Scientist: The target is a DUF3791 domain-containing protein from Prevotellaceae.

Target sequence: MDKIRYINMCITQFGKAFGMPSDMSFNYLKEHKALDFIDECYAAEHLLSLDDAIHDMLIISRRNGGTI

Starting nanobody, numbered sequentially: DVQLVESGGGLVQPGGSLRLSCAASGRTISTYVVGWFRQAPGKAREFVVAISPSGSTRDAVSLEGRFTISRDNAKNTVYLQINSLRPEDTAVYYCASSRLRGLLRSGSELPWDYWGQGTLVTVSS

Co-folded model of the target and the binder:
């Protein structure tokens, strides 16, 4: 799976996990640096289960001001 | 937040075995990736092995499987079993932890949140 498709899948599935539409999920993850994280750490993160990758994005978001 | 204390280091002979412990306090580490690193005198710190919350492990290929990590969540402790000890294994061994599950795959590419003080292992004939 290429990187762009992987990141889009992460955005969509994060939104599903936390009850937000994909555009809100994108904005949340971008605002709290989780998209930067998944982009920079793609090599490691895409080898994880999707649930583990979503967990890591949540942790990074919380460290960067995220409230969910 | 999480405090990590290594123990079990000491002087051992080549070919021997040693078990190190990493006792955690402040928080349960059941949801943390825990890893072991080592630093020989005058050398860079290097990744040894890590274990995920689910029990999945990753070790450095150059260590030839001589290093085995395990966790005991009831005791809030992670262990490092070192077998077939060699003089080049002489180092200070550090325990580290993070909630980021990607660290199992990245090793030292991402910063680990919490570090112990280290325990010295000396292998000499």
């Amino acid at each position: 799976m290429d990187k762009i498709r992987y990141i889009n899948m992460c955005i969509t599935q994060f939104g599903k996990a936390f009850g937000m539409p994909s555009d809100m999920s994108f904005n949340y993850l971008k605002e709290h640096k989780a998209l930067d994280f998944i982009d920079e750490c793609y090599a490691a993160e895409h080898l994880l289960s999707l649930d583990d990758a979503i967990h890591d994005m949540l942790i990074i978001s919380r460290r960067n001001g995220g409230t969910i | 937040d999480v405090q990590l204390v290594e123990s079990g280091g000491g002087l051992v002979q080549p070919g021997g075995s040693l078990r190190l412990s990493c006792a955690a306090s402040g928080r349960t580490i059941s949801t943390y990736v825990v890893g072991w690193f080592r630093q020989a005198p005058g050398k860079a710190r290097e990744f040894v092995v890590a274990i995920s919350p689910s029990g999945s492990t990753r070790d450095a290929v150059s260590l030839e499987g001589r290093f085995t990590i395990s966790r005991d969540n009831a005791k809030n402790t992670v262990y490092l079993q070192i077998n077939s000890l060699r003089p080049e294994d002489t180092a200070v061994y550090y325990c580290a932890s993070s909630r980021l599950r990607g660290l199992l795959r990245s090793g030292s590419e991402l910063p680990w949140d919490y570090w112990g003080q280290g325990t010295l292992v000396t292998v000499s004939s």

Colleague: Every structure and effect here comes from computational prediction rather than measurement.

Scientist: Rate R99Y with R101L as positive, negative or null for affinity.

Colleague: Negative, most likely. In the binder's CDR3 loop, Arg99 grazes target His55 and Asp56, while Arg101 forms a salt bridge with target Asp52. The variant has no reliable pose, so neither swap can be singled out. The start remains our reference.

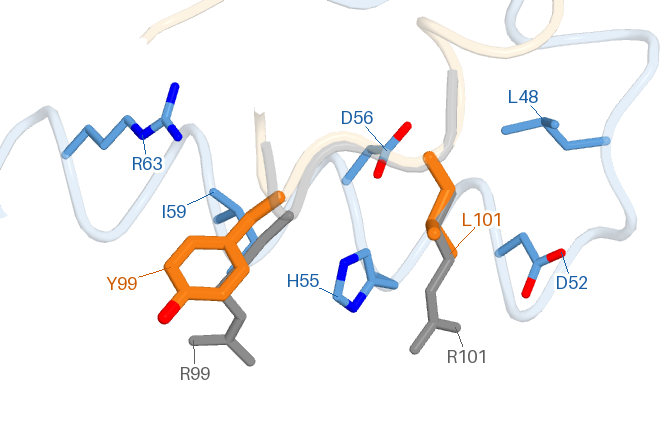
R99Y and R101L near target Asp52, His55 and Asp56, with old side chains gray, new ones orange and target residues blue. These views use one predicted model apiece and draw its polar contacts as dashes; the description keeps to bonds found in a majority of the models.

Scientist: Should I expect G102N with S106V to boost binding?

Colleague: No, expect a large decline. Gly102 hydrogen-bonds through its backbone to target Asp56, and Ser106 brushes target Ala44. Added bulk may crowd the loop, but the new pose is too uncertain to tell.

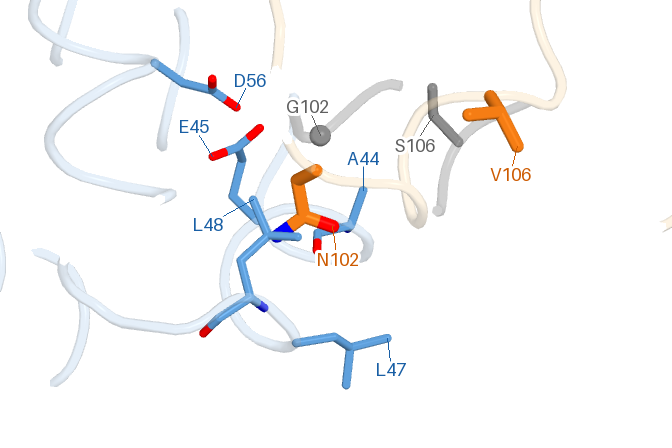
G102N and S106V overlaid on the reference pose, near target Ala44 and Asp56.

Scientist: Comment on whether R105Y with P111L favours or disfavours binding.

Colleague: It strongly favours predicted binding and becomes the reference. Arg105 rests against target Ala44 alone, whereas tyrosine also covers Leu47 and Leu48. Leu111 reaches target Phe37, where proline had no steady contact. Both plausibly bury nonpolar surface, outweighing Leu110's lost contact with target Cys41.

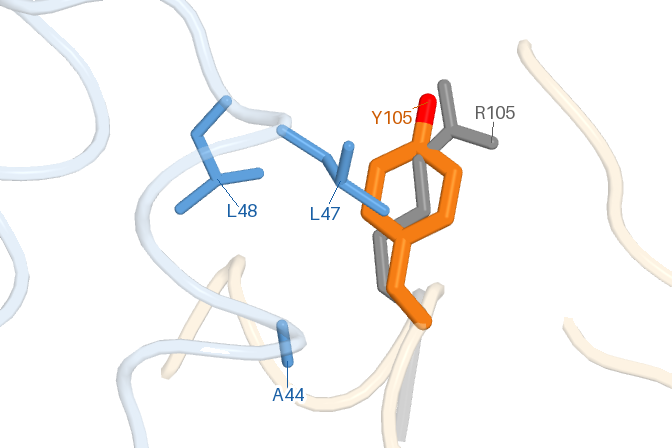
R105Y beside target Ala44, Leu47 and Leu48.

Scientist: What is the expected binding outcome of L100Y with G102K?

Colleague: Probably much diminished binding. Leu100 nestles against target Asp56, Ile59 and Ile60, beside Gly102's backbone bond. Enlarging both may overfill the site, though no dependable pose emerges.

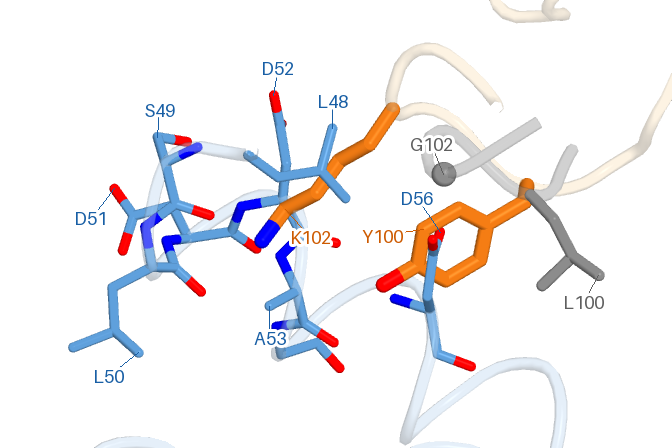
L100Y and G102K overlaid on the reference pose, near target Leu48, Asp52 and Asp56.

Scientist: Is the S56G and Y105R variant predicted to bind more strongly?

Colleague: No, it appears to bind far more weakly. Binder position 56, in CDR2, has no steady contact either way. Arg105 trades tyrosine's nonpolar patch for a hydrogen bond to target Glu40's backbone. Neighbouring binder residues gain contacts, but these apparently cannot replace the ring's packing.

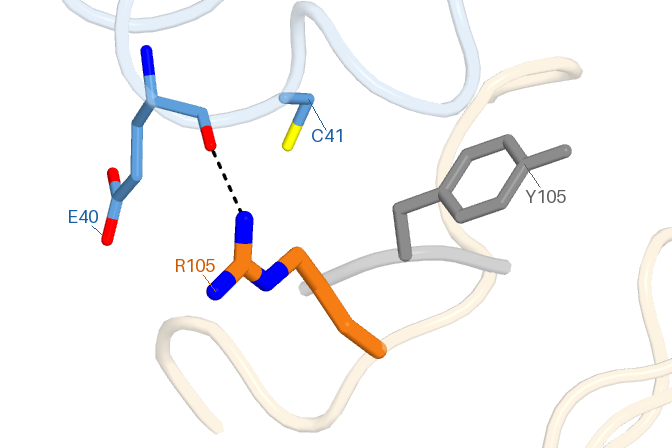
Y105R near target Glu40 and Cys41, with the old binder overlaid on the new pose.

Scientist: Does R101S with D113F weaken or strengthen binding?

Colleague: It weakens predicted binding sharply, leaving no trustworthy pose. The swaps remove two salt bridges, Arg101 to target Asp52 and Asp113 to target Arg63. Serine is also probably too short to reproduce arginine's packing against target Leu48 and His55.

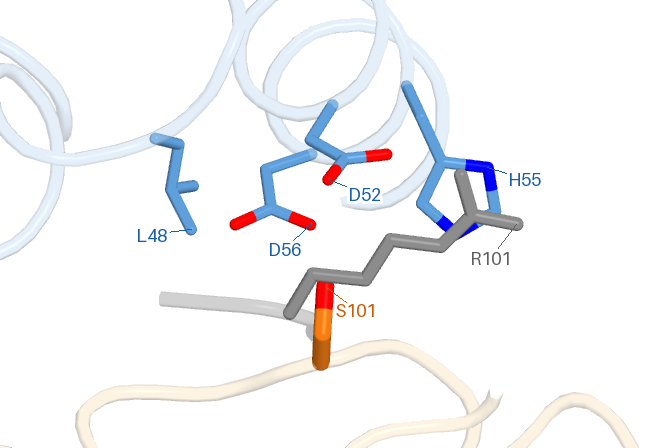
R101S overlaid on the reference pose, near target Leu48, Asp52 and His55.

Scientist: How would you rate Y105F with L110E for affinity?

Colleague: Negative, most likely. Phe105 leaves tyrosine's patch and only skims target Glu40, Cys41 and Ala43. Glu110 just brushes target Arg63, where leucine had no steady contact. The lost packing may explain the drop, but either swap could cause the shift.

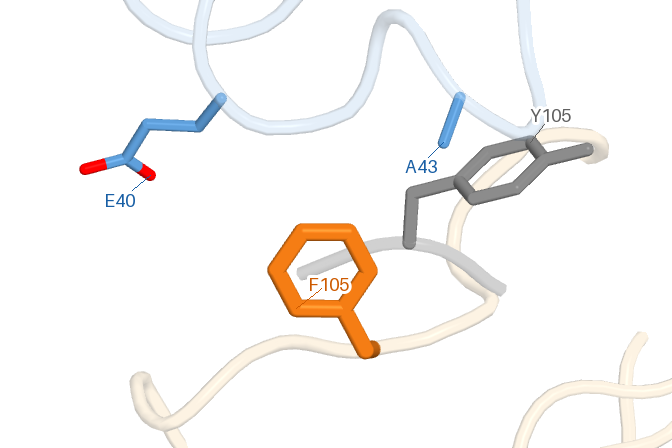
Y105F near target Glu40 and Ala43, with the old binder overlaid on the new pose.

Scientist: Should I expect a boost from R99Y with G102V?

Colleague: No, expect a decline. Tyr99 keeps arginine's backbone bond to target His55 and its contact with Ile59. Val102 keeps the bond to target Asp56 and adds packing against Ala44 and Glu45. However, Leu111 loses target Phe37, which may offset that gain.

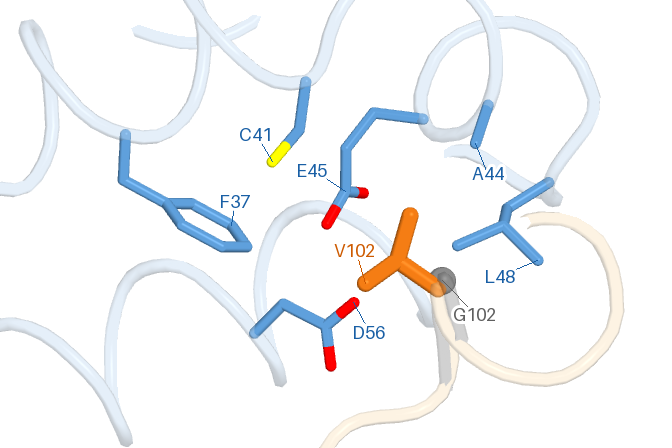
G102V near target Ala44, Glu45 and Asp56.

Scientist: Does Y32D with R101Y favour or disfavour binding?

Colleague: It favours predicted binding, and this design becomes the reference. Tyr101 gives up the salt bridge but still packs against target Leu48, Asp52 and His55, keeping the backbone bond to Asp56. A ring may suit that surface better than a flexible arginine. Position 32, in CDR1, has no steady contact before or after, though an indirect contribution remains possible.

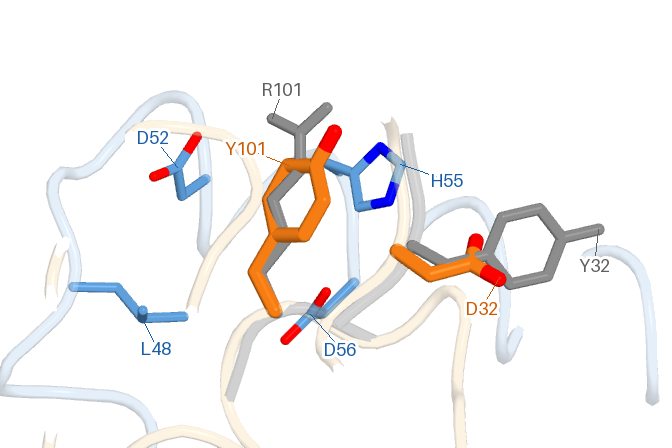
Y32D and R101Y, with target Leu48, Asp52, His55 and Asp56.

Scientist: What outcome is expected from G102V with S108A?

Colleague: Probably diminished binding. Val102 retains glycine's backbone bond and adds target Phe37, Ala44 and Glu45, while position 108 stays out of steady contact. The contacts don't explain this loss.

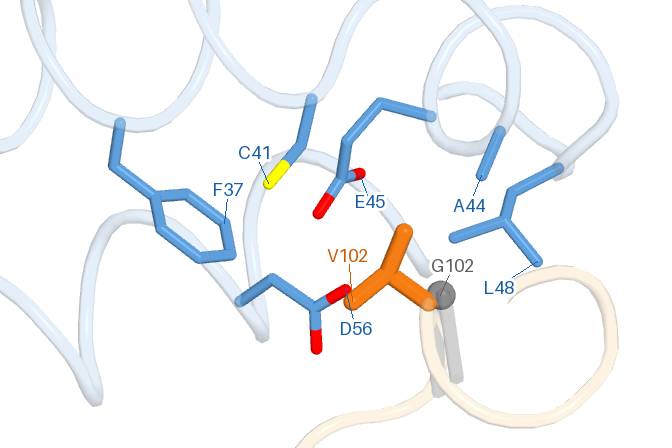
G102V near target Phe37, Ala44 and Glu45.

Scientist: Is Y105I with S106Y predicted to bind more strongly?

Colleague: No, it appears far weaker, with an unresolved pose. Branched isoleucine may not cover the patch as the flat Tyr105 does, and a ring replacing Ser106 could crowd target Ala44.

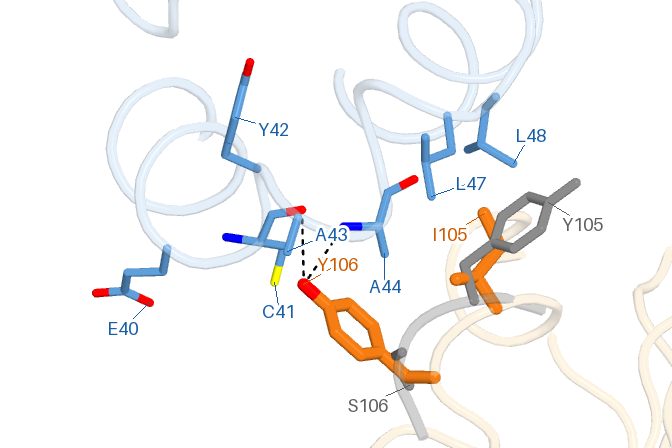
Y105I and S106Y near target Ala44, Leu47 and Leu48.

Scientist: Does L100P with Y105T weaken or strengthen binding?

Colleague: It greatly weakens predicted binding, and no clear pose forms. Both swaps shorten side chains that cover nonpolar target residues: Ile59 and Ile60 for Leu100, Leu47 and Leu48 for Tyr105. Proline may also distort the loop.

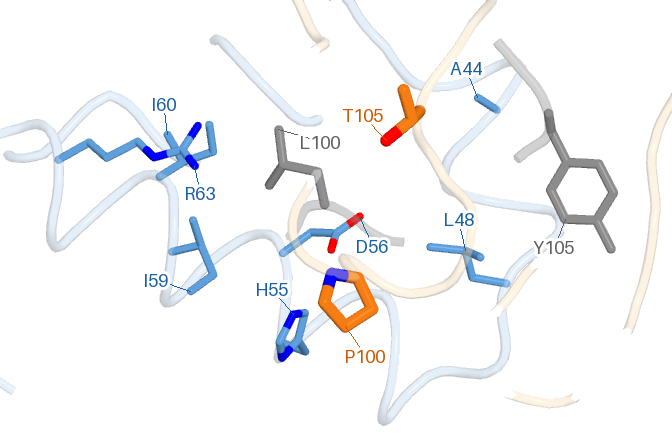
L100P and Y105T overlaid on the reference pose, near target Leu48, Ile59 and Ile60.

Scientist: Rate G102V with L103T for affinity.

Colleague: Null, most likely, so the reference stands. Val102 again adds target Phe37, Ala44 and Glu45 to glycine's backbone bond, and neither residue at 103 makes steady contact. Valine evidently can fit, but its extra contacts bring no net gain here.

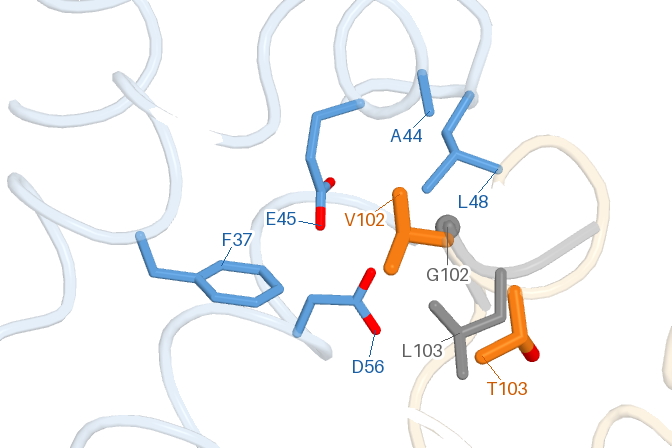
G102V and L103T near target Phe37, Ala44 and Glu45.

Scientist: Should I expect Y105F with L111F to boost binding?

Colleague: No, expect a decline. Phe105 keeps tyrosine's contacts this time, Phe111 extends from target Phe37 to Glu40 and Cys41, and Leu100 also reaches Phe37. The missing hydroxyl or the extra bulk could matter, but the contacts leave the loss unexplained.

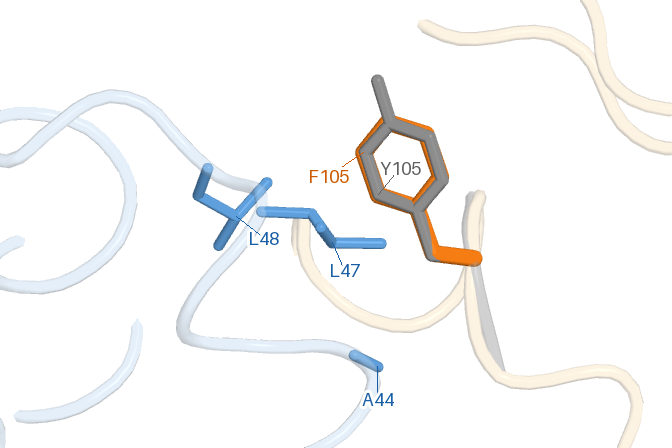
Y105F beside target Ala44, Leu47 and Leu48.

Scientist: Comment on how L100P with Y105L affects binding.

Colleague: It strongly disfavours predicted binding, and the pose is uncertain. Leucine keeps position 105 nonpolar but lacks the ring, while proline again removes the leucine lying against target Ile59 and Ile60. Either could be responsible.

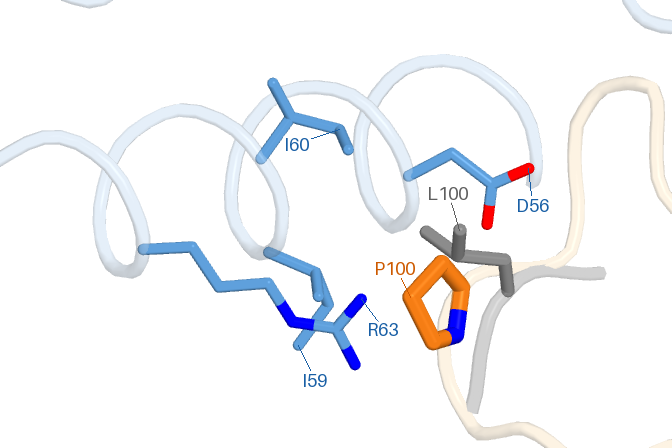
L100P overlaid on the reference pose, near target Asp56, Ile59 and Ile60.

Scientist: What is the expected outcome of L100M with G102Q?

Colleague: Probably much diminished binding. Met100 keeps leucine's contacts, and Gln102 keeps the backbone bond while adding target Ala44 and Glu45. Both now touch target Phe37, and Leu111 loses it. They may be displacing a better-fitting partner.

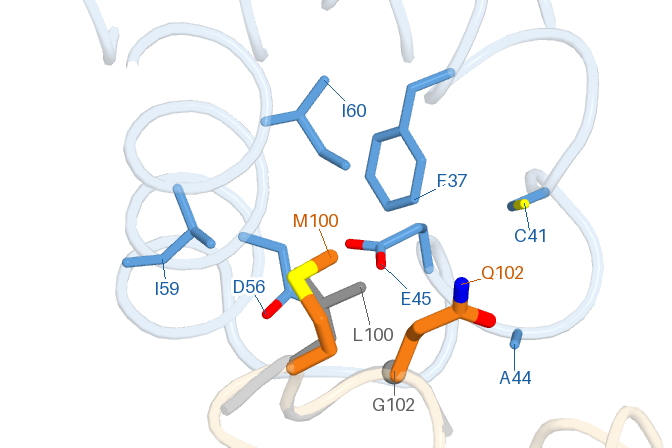
L100M and G102Q near target Phe37, Glu45, Asp56 and Ile60.

Scientist: Is the S106L and L111F variant predicted to bind more strongly?

Colleague: No, it appears far weaker and lacks a settled pose. Ser106 only grazes target Ala44, and Leu111 sits against target Phe37. Phe111 did yield a pose earlier, so crowding from Leu106 is a plausible, unproven cause.

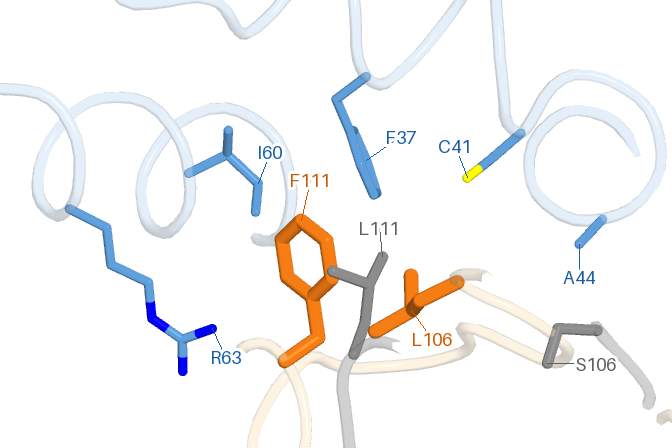
S106L and L111F near target Phe37, Cys41 and Ala44.

Scientist: Does Y105L with D113H weaken or strengthen binding?

Colleague: It weakens predicted binding considerably, with no credible pose. Leucine removes the ring over target Ala44, Leu47 and Leu48, and histidine removes the negative charge paired with target Arg63. Their effects cannot be separated.

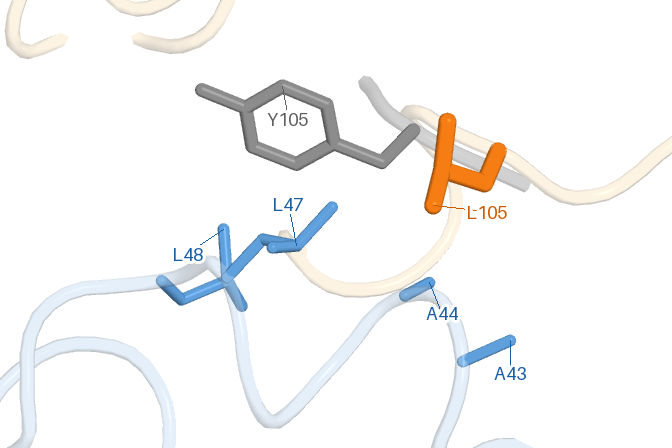
Y105L near target Ala44, Leu47 and Leu48.

Scientist: Which design comes out best overall?

Colleague: The one carrying Y32D, R101Y, R105Y and P111L. It has a confidently modelled interface and is predicted to bind far better than the start.

Final sequence: DVQLVESGGGLVQPGGSLRLSCAASGRTISTDVVGWFRQAPGKAREFVVAISPSGSTRDAVSLEGRFTISRDNAKNTVYLQINSLRPEDTAVYYCASSRLYGLLYSGSELLWDYWGQGTLVTVSS

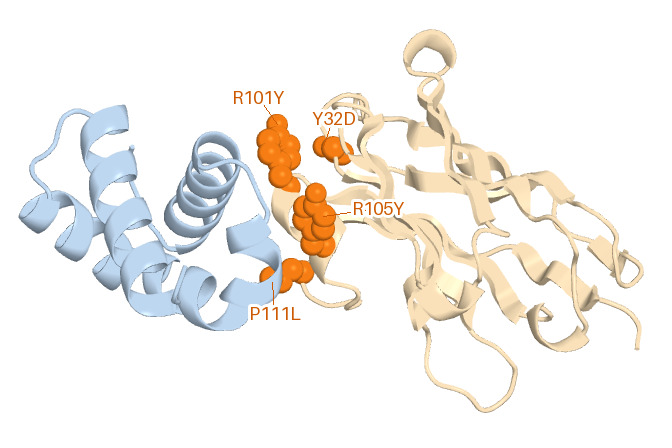
The final complex, with the target pale blue, the binder pale orange and side chains differing from the start as orange spheres.

Scientist: What does this target want from a binder?

Colleague: The predictions favour a CDR3 that lays rings and leucines against the target's helices. That means Tyr105 over target Ala44, Leu47 and Leu48, and Tyr101 against target Leu48, Asp52 and His55, where a positive charge seems dispensable. Leu100 covers target Ile59 and Ile60, and Leu111 meets target Phe37.

Polar links complete the interface: Asp113 pairs with target Arg63, the backbone of Arg99 bonds to target His55, and those of Tyr101 and Gly102 bond to target Asp56.

The predictions favour keeping 102 and 106 small, although valine can fit at 102. They disfavour replacing Leu100, Tyr105 or Asp113, and adding bulk merely to gain contacts. Because every swap comes with a partner, these preferences for individual positions remain inferences.